# Design review: a minibinder against VapC from Asticcacaulis taihuensis

The target is the tRNA(fMet)-specific endonuclease VapC from *Asticcacaulis taihuensis*, possibly one domain of it.

Target sequence: MIYLLDTNLVSHIIRDDIPGLRQRLKQTAALHDIAVSAISAGELFYGLARRGHPKVMTQGIEAMLASVSILPWTEDTARQYGQLRATCETSGINLTLSDMMIAAQAVTAKAILVSRDRAFVHLKAHLQVEDWIG

The site is mostly helical. It spans target Ile13 to Ile34 and Lys55 to Ser69, mixing hydrophobic side chains with charged and polar groups. The 86-residue binder faces it with helices 1, 2 and 4 and the loop after helix 1.

Starting binder: PEELIREIREVLAGRSVDGLEFPAALAFFKEARKMIARGASEEEFRALLERARETKALFDRNAGNEEAYDPLFELHMRMAEEFKRQ

Predicted starting complex, target first:
Amino acid sequence: MIYLLDTNLVSHIIRDDIPGLRQRLKQTAALHDIAVSAISAGELFYGLARRGHPKVMTQGIEAMLASVSILPWTEDTARQYGQLRATCETSGINLTLSDMMIAAQAVTAKAILVSRDRAFVHLKAHLQVEDWIG
Amino acid sequence: PEELIREIREVLAGRSVDGLEFPAALAFFKEARKMIARGASEEEFRALLERARETKALFDRNAGNEEAYDPLFELHMRMAEEFKRQ
Repeated sequence: MIYLLDTNLVSHIIRDDIPGLRQRLKQTAALHDIAVSAISAGELFYGLARRGHPKVMTQGIEAMLASVSILPWTEDTARQYGQLRATCETSGINLTLSDMMIAAQAVTAKAILVSRDRAFVHLKAHLQVEDWIG
Repeated sequence: PEELIREIREVLAGRSVDGLEFPAALAFFKEARKMIARGASEEEFRALLERARETKALFDRNAGNEEAYDPLFELHMRMAEEFKRQ
């Protein structure tokens, strides 16, 4: 199984600011693939660039990303995104553009999306979502 | 092969430690799963296990040593890149 972490969850993992979260991820990684969207990686790299690449933050993000799968943006993902965005608009589901792109990657990869964002609950008909923070 | 995989998991699964031990554990688990998927030999698993033990010992010897962080970060990045080529 692939577990796809959203950007916010990756940030919490890197900061180690949620008790038990790293332990749960480590336990999951022993049995399953851990992935991060290329979109989330882009958001993390943007955060570094806008801050002038502070050493400790840069090293933390790079060490984490080097240790997981980064899911690429593909034509198949783009097709899923187009459909998902249209469905969200028709259904009144309010997600940011990047969240819709990350969800499309989870659908395409048949991954479990790990996110605290309650907006993803509206997509449970299309993909599995788990909240590891509560 | 199955017993060796379990031993790798035990060496790396024991503790959540700040700094580089955590991402290193993820890298070793990912490599172990890739080796399982490709049907790697018992010798390859033993080599991975020995490497995991050596890496953990190195991190343990340097726990709390801020001056060791940069060299250990570079070691982690080289190791992770090496695993991606396999």

Nothing here is measured in a lab: every structure and every effect on binding is computed. Each step edits the baseline, the best binder so far, and is compared with it.

## 1. p.Pro23Phe/p.Ala27Leu

In binder helix 2, Pro23 rests on target Ala63 and hydrogen-bonds through its backbone to target Ser67, which Ala27 also touches. The pair of edits is predicted to improve binding and becomes the baseline. Phe23 keeps proline's contacts and reaches target Met64, while Leu27 stays against Ser67. Larger hydrophobic side chains probably cover this patch better, though their contributions cannot be separated.

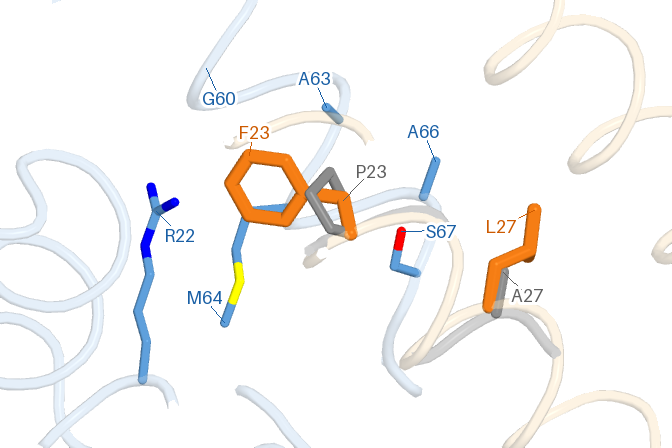
Binder p.Pro23Phe/p.Ala27Leu near target Ala63, Met64 and Ser67, with old side chains gray, new ones orange and target residues blue. Dashes in these pictures mark polar contacts in a single prediction; the text counts only contacts that most of the models share.

## 2. p.Leu27Ser/p.Arg33Tyr

Leu27 lies against target Ser67, and Arg33, further along helix 2, touches target His32 and forms a salt bridge with Asp33. Together, the edits are predicted to impair binding. Ser27 and Tyr33 keep the same neighbors, but the salt bridge goes, as do hydrogen bonds from binder Gly14, Phe23 and His76. The cost may come from this wider loosening.

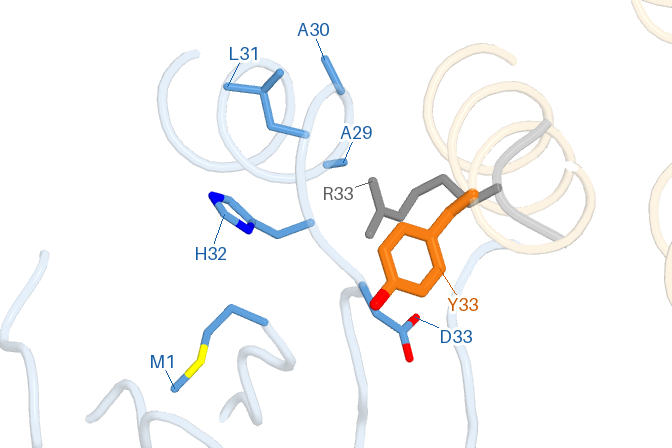
Binder p.Arg33Tyr beside target His32 and Asp33.

## 3. p.Ala13Leu/p.Gly14Arg/p.Phe23Trp/p.Lys30Glu

In helix 1, Ala13 grazes target Lys26 and the Gly14 backbone bonds to it. Phe23 covers target Ala63 and Met64, while Lys30 bonds to the target backbone at Ala66 and Val68. The set is predicted to impair binding. Leu13 adds packing, Arg14 keeps the backbone bond, and Trp23 reaches target Ile13 and Ile14. Glu30 cannot donate lysine's hydrogen bonds, but no single edit can be blamed.

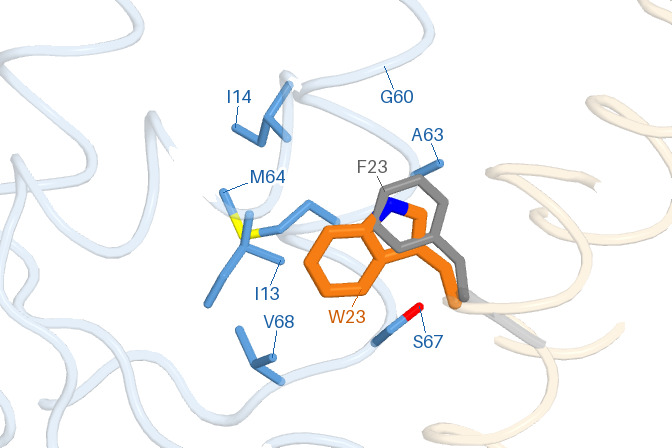
Binder p.Phe23Trp among target Ile13, Ile14, Ala63 and Met64.

## 4. p.Arg9Gln/p.Arg33Met/p.Phe73Leu/p.Ala80Glu

Arg9 in helix 1 touches target Ala30, and Arg33 pairs with target Asp33. In helix 4, Phe73 lies across target Gln59, Glu62 and Ala63, and Ala80 skims Ala66. This combination is predicted to impair binding severely. The variant has no reliable placement on the target, so its contacts are unknown. Disturbing several parts of the interface at once may be too much.

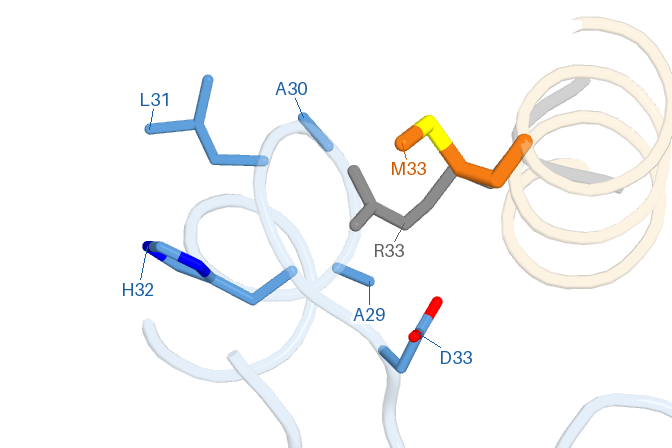
Binder p.Arg33Met, laid onto the earlier pose, near target His32 and Asp33.

## 5. p.Ala25Val/p.Leu26Tyr/p.Phe29Ala/p.Arg33Gln

Along helix 2, Ala25 meets target Lys26, Leu26 meets Leu25, Phe29 covers Ala29 and Ala30, and Arg33 pairs with Asp33. These edits are predicted to impair binding sharply. Tyr26 lies against target Ala29, Ile34, Ser67 and Val68. Positions 25 and 29 lose packing, the salt bridge disappears, and binder Lys30 loses contacts. The bulky tyrosine may unsettle the helix, though the other edits could contribute.

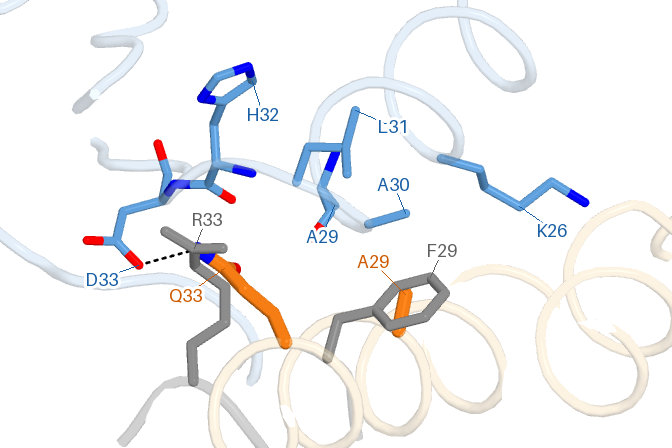
Binder p.Phe29Ala/p.Arg33Gln near target Ala29, Ala30, His32 and Asp33.

## 6. p.Phe22Leu/p.Phe73Val/p.His76Tyr/p.Met77Gln

Phe22 in helix 2 sits among target Ile13, Arg22, Leu25 and Lys26. In helix 4, Phe73, His76 and Met77 cover target Gln59, Glu62, Ala63 and Ala66, with His76 also bonding to Ser67. The changes are predicted to impair binding, and the pose shifts. Leu22 keeps only target Arg22 and Lys26, Val73 keeps only Gln59, Tyr76 loses the serine bond, and Gln77 disengages. Thinner packing along helix 4 is a plausible cause.

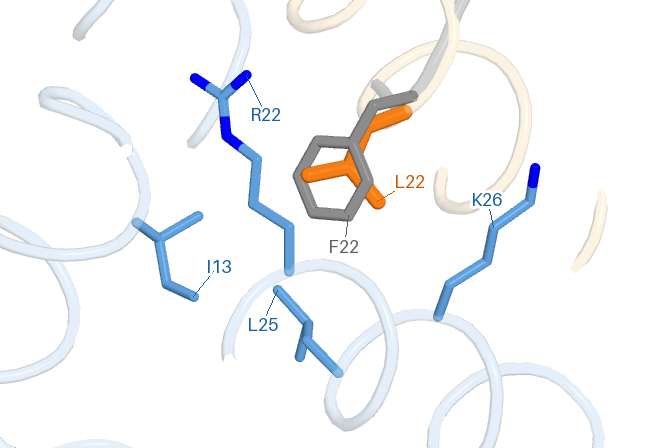
Binder p.Phe22Leu among target Ile13, Arg22, Leu25 and Lys26.

## 7. p.Ala13Gly/p.Val17Thr

Ala13 only brushes target Lys26, and Val17, in the following loop, has no lasting contact. Predicted binding is about unchanged, so the baseline stays. Thr17 packs against target Arg22 and Gln23 and bonds to Arg22 through its backbone. A backbone bond to target Lys26 moves from binder Leu12 to Ser16. The added contacts bring no evident net gain.

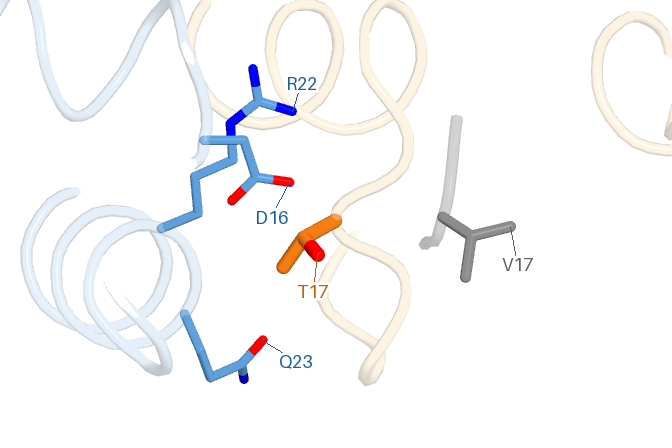
Binder p.Val17Thr near target Arg22 and Gln23, with the old binder laid onto the new pose.

## 8. p.Ala13Gln/p.Leu27His

Ala13 sits at the fringe of target Lys26, and Leu27 rests on target Ser67. The pair is predicted to impair binding greatly. Both new side chains keep those neighbors, while binder His76 loses its bond to the target Ala63 backbone. A polar ring may suit position 27 poorly, but the contacts do not explain so large an effect.

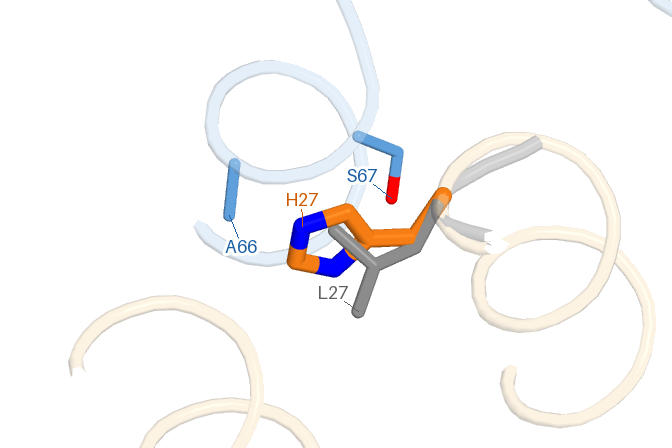
Binder p.Leu27His beside target Ala66 and Ser67.

## 9. p.Pro1Ser/p.Ala13Gly/p.Arg15Tyr/p.Val17Thr

Pro1, at the N-terminus, and Val17 make no steady contact. Ala13 grazes target Lys26, and Arg15, in the loop, grazes target Gln23. The set is predicted to improve binding and is carried forward as the baseline. Backbone bonds to target Lys26 now come from Gly13 and Tyr15 instead of Leu12 and Gly14, and Thr17 engages target Arg22 and Gln23.

Only Ser1 and Tyr15 distinguish this variant from step 7. Ser1 makes no lasting contact, so Tyr15 is the likelier contributor, perhaps by shaping the loop or removing a positive charge near basic target residues.

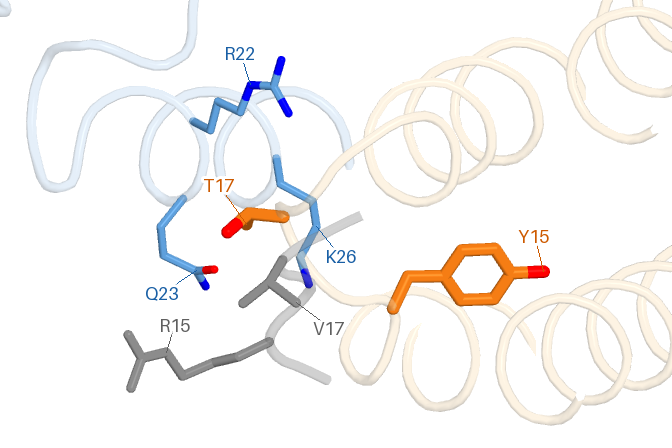
Binder p.Arg15Tyr/p.Val17Thr near target Arg22, Gln23 and Lys26, with the old binder laid onto the new pose.

## 10. p.Lys30Arg/p.Arg33Lys

Lys30 bonds to the target Val68 backbone. Arg33 bonds to the target backbone at Ala29 and His32 and pairs with Asp33. The swap leaves predicted binding much the same. Arg30 adds a bond to the target Ala66 backbone, while Lys33 keeps its hydrogen bonds but loses the salt bridge. Either long, basic side chain seems able to serve these backbone carbonyls.

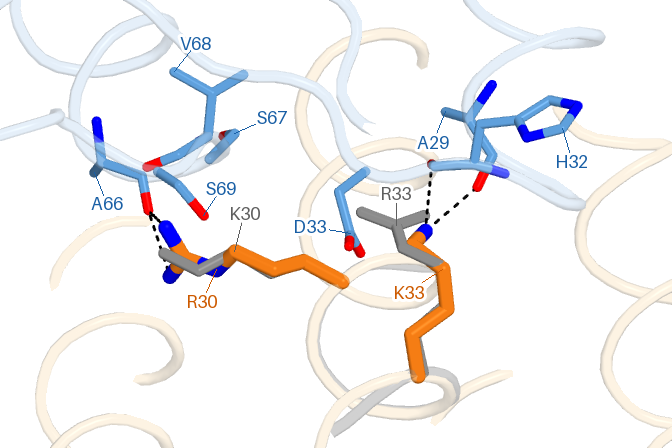
Binder p.Lys30Arg/p.Arg33Lys near target His32, Asp33, Ala66 and Val68.

## 11. p.Phe22Trp/p.Leu26Phe

Phe22 contacts target Ile13, Arg22 and Leu25, and Leu26 also touches Leu25. Enlarging both is predicted to impair binding markedly. Trp22 adds target Lys26, Met64 and a bond to the Arg22 backbone, and Phe26 adds target Lys26, Ala29 and Ile34. More contact need not mean a better fit. Crowding is possible, and as in step 5, an aromatic at position 26 is a suspect.

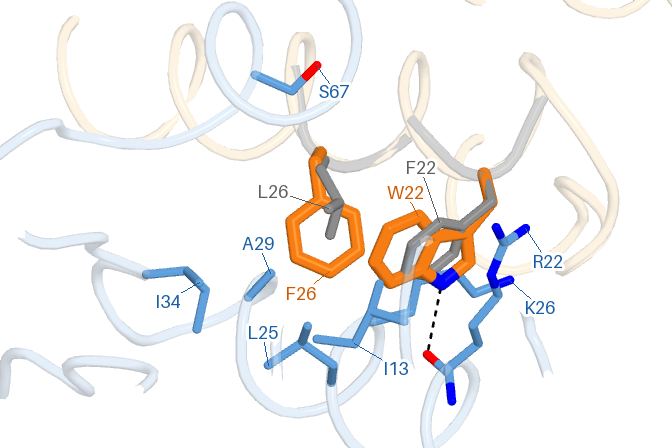
Binder p.Phe22Trp/p.Leu26Phe among target Ile13, Arg22, Leu25, Ala29 and Ile34.

## 12. p.Phe29Tyr/p.Arg33Thr

Phe29 covers target Ala29 and Ala30, beside the hydrogen bonds and salt bridge of Arg33. The edits are predicted to have little effect on binding. Tyr29 packs as phenylalanine does, whereas the short Thr33 gives up all of arginine's polar contacts. Those contacts appear dispensable here, although new bonds from binder Leu12 and Lys30 may compensate.

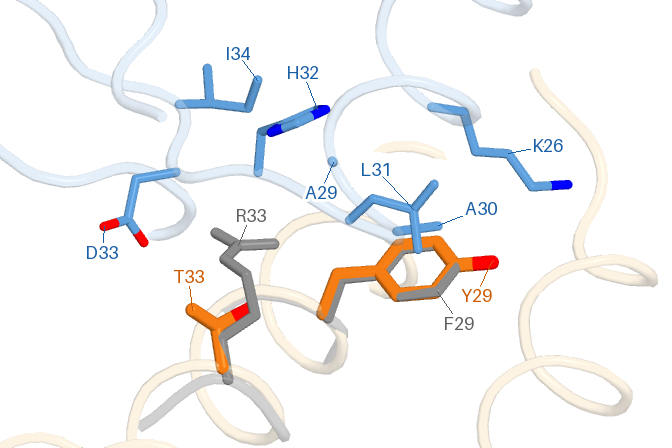
Binder p.Phe29Tyr/p.Arg33Thr near target Ala29, Ala30, His32 and Asp33.

## 13. p.Gly13Tyr/p.Phe29Ile

The Gly13 backbone bonds to target Lys26, and Phe29 lies over target Ala29 and Ala30. No clear change in binding is predicted. Tyr13 preserves the backbone bond, and Ile29 keeps only the Ala29 contact. Glycine is apparently not required at position 13, nor a ring at 29.

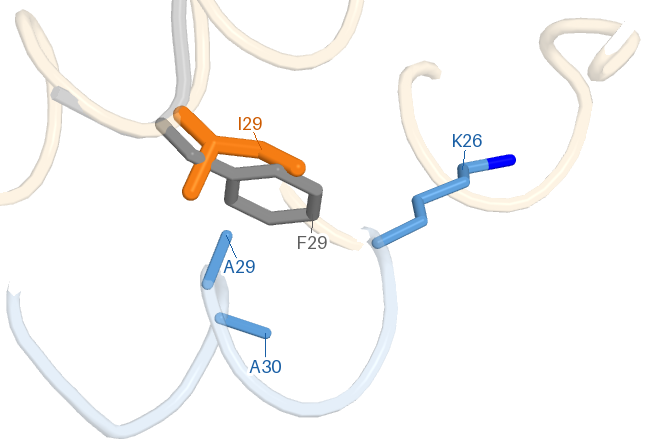
Binder p.Phe29Ile near target Ala29 and Ala30.

## 14. p.Lys30Tyr/p.His76Asn

Lys30 bonds to the target Val68 backbone, and His76 to target Ser67 and the Ala63 backbone. Predicted binding holds about level. Tyr30 merely skims target Ser69 and Asn76 has no steady partner, while binder Phe23 and Leu26 gain packing on target Ser67. Neither residue's hydrogen bonds seem essential on this baseline.

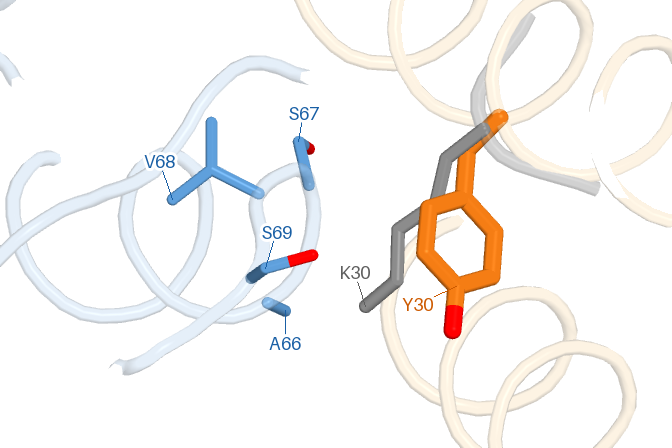
Binder p.Lys30Tyr near target Val68 and Ser69.

## 15. p.Leu12Tyr/p.Gly13Leu

At the end of helix 1, Leu12 grazes target Lys26 and the Gly13 backbone bonds to it. Replacing both is predicted to impair binding. Those contacts persist, and Leu13 adds target Ala30, so the interface offers no explanation. Since position 13 accepts tyrosine in step 13, bulk there is unlikely to be the whole cause.

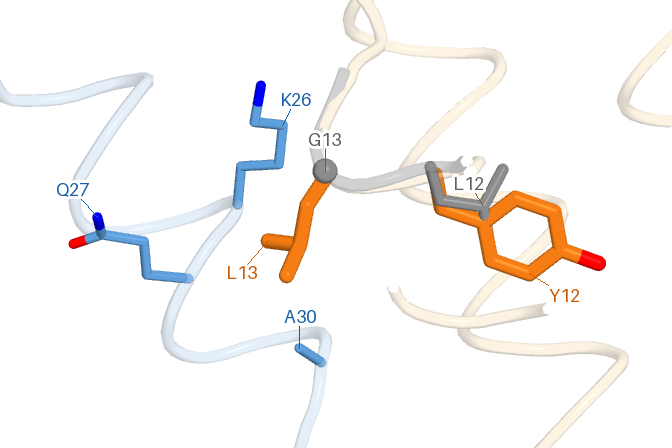
Binder p.Leu12Tyr/p.Gly13Leu near target Lys26, Gln27 and Ala30.

## 16. p.Phe22Leu/p.Arg33Gln

Phe22 touches target Ile13, Arg22 and Leu25, and Arg33 bonds to target Ala29, His32 and Asp33. The prediction is for essentially unchanged binding. Leu22 contacts target Arg22 and Lys26, while binder Phe23 picks up target Ile13 and Ile14, perhaps compensating. Gln33 keeps the bonds to the target backbone without the salt bridge. This points toward the other edits in steps 5 and 6, although the baseline differs.

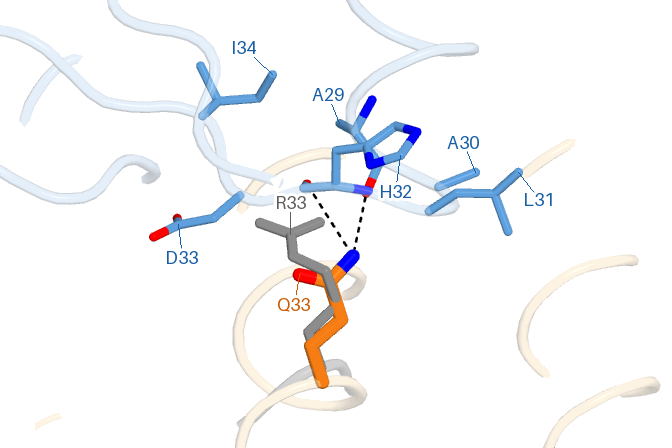
Binder p.Arg33Gln near target Ala29, His32 and Asp33.

## 17. p.Tyr15Arg/p.Thr17Val/p.Phe23Pro/p.Leu27Ala

Tyr15 and Thr17 hold the loop against target Lys26, Arg22 and Gln23, while Phe23 and Leu27 cover target Ala63, Met64 and Ser67. Restoring the starting residues is predicted to impair binding substantially. Arg15 and Val17 disengage and Pro23 no longer reaches target Met64, though helix 1 gains backbone bonds. The result supports the replaced residues as a group without ranking them.

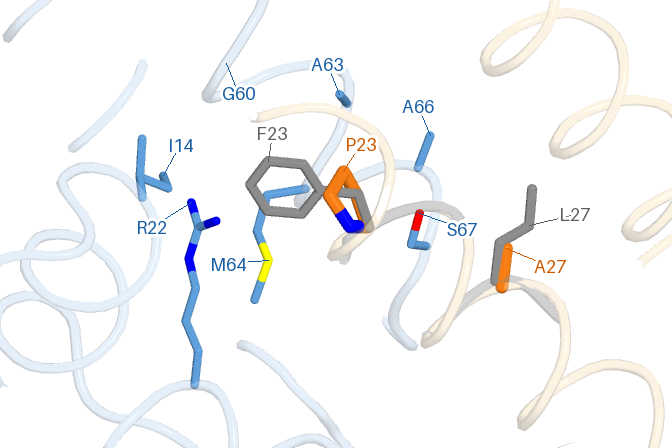
Binder p.Phe23Pro/p.Leu27Ala near target Ala63, Met64 and Ser67.

## 18. p.Phe29His/p.Phe45Tyr/p.Ala63Arg/p.Tyr69Asn

Phe29 covers target Ala29 and Ala30, and Tyr69 in helix 4 touches target Gln59. Binder Phe45 in helix 3 and Ala63 in a loop have no steady target contact. The edits are predicted to be roughly neutral for binding. His29 keeps both alanine contacts, while Tyr45, Arg63 and Asn69 make none that last. The Tyr69 contact therefore looks peripheral.

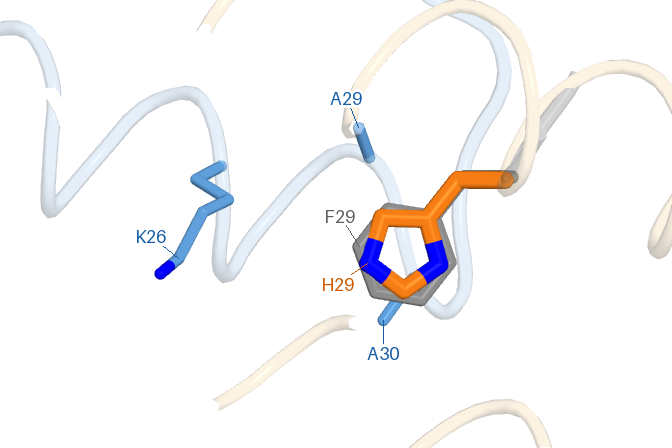
Binder p.Phe29His beside target Ala29 and Ala30.

## 19. p.Asp18Leu/p.Lys30Ala

Asp18 in the loop lies near the like-charged target Asp16, and Lys30 bonds to the target Val68 backbone. Binding is predicted to stay about the same. Leu18 removes the charge pairing, and Ala30 loses the bond and only brushes target Ser67. The effects may cancel, or both may be small.

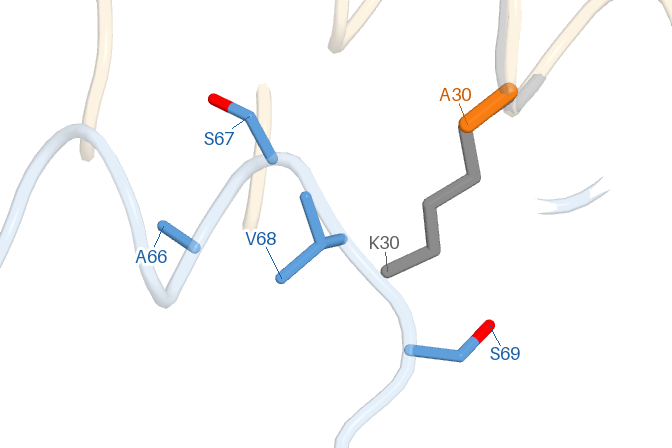
Binder p.Lys30Ala near target Ser67 and Val68.

## The final design

The best design is the baseline from step 9, p.Pro1Ser/p.Ala13Gly/p.Arg15Tyr/p.Val17Thr/p.Pro23Phe/p.Ala27Leu. It is predicted to bind far better than the starting binder, with a confidently modelled interface.

Final binder: SEELIREIREVLGGYSTDGLEFFAALLFFKEARKMIARGASEEEFRALLERARETKALFDRNAGNEEAYDPLFELHMRMAEEFKRQ

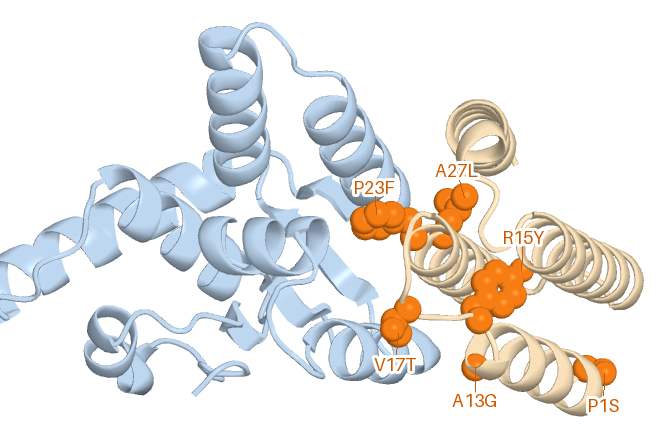
The whole final complex, with the target pale blue, the binder pale orange and side chains that differ from the start as orange spheres.

## What this target wants

The predictions favor hydrophobic packing from binder helix 2, with Phe23 over target Ala63 and Met64 and Leu27 against Ser67. Phenylalanine or leucine serves at binder position 22, and leucine is the safest choice at 26. They also favor a loop carrying Tyr15 and Thr17, whose backbone accepts hydrogen bonds from target Lys26 and Arg22. In helix 4, Phe73 and Met77 are worth keeping over target Gln59 to Ala66. Binder Asp70 pairs with target Lys55 but remains untested.

Binder positions 29, 30, 33, 69 and 76 tolerate at least some replacements, even at the cost of packing, hydrogen bonds or a salt bridge. The predictions disfavor variants with aromatics at 26, tryptophan at 22 or 23, serine or histidine at 27, leucine at 13, or smaller side chains at 73. Each of these comes with other edits, so the warnings apply most firmly to the combinations tried.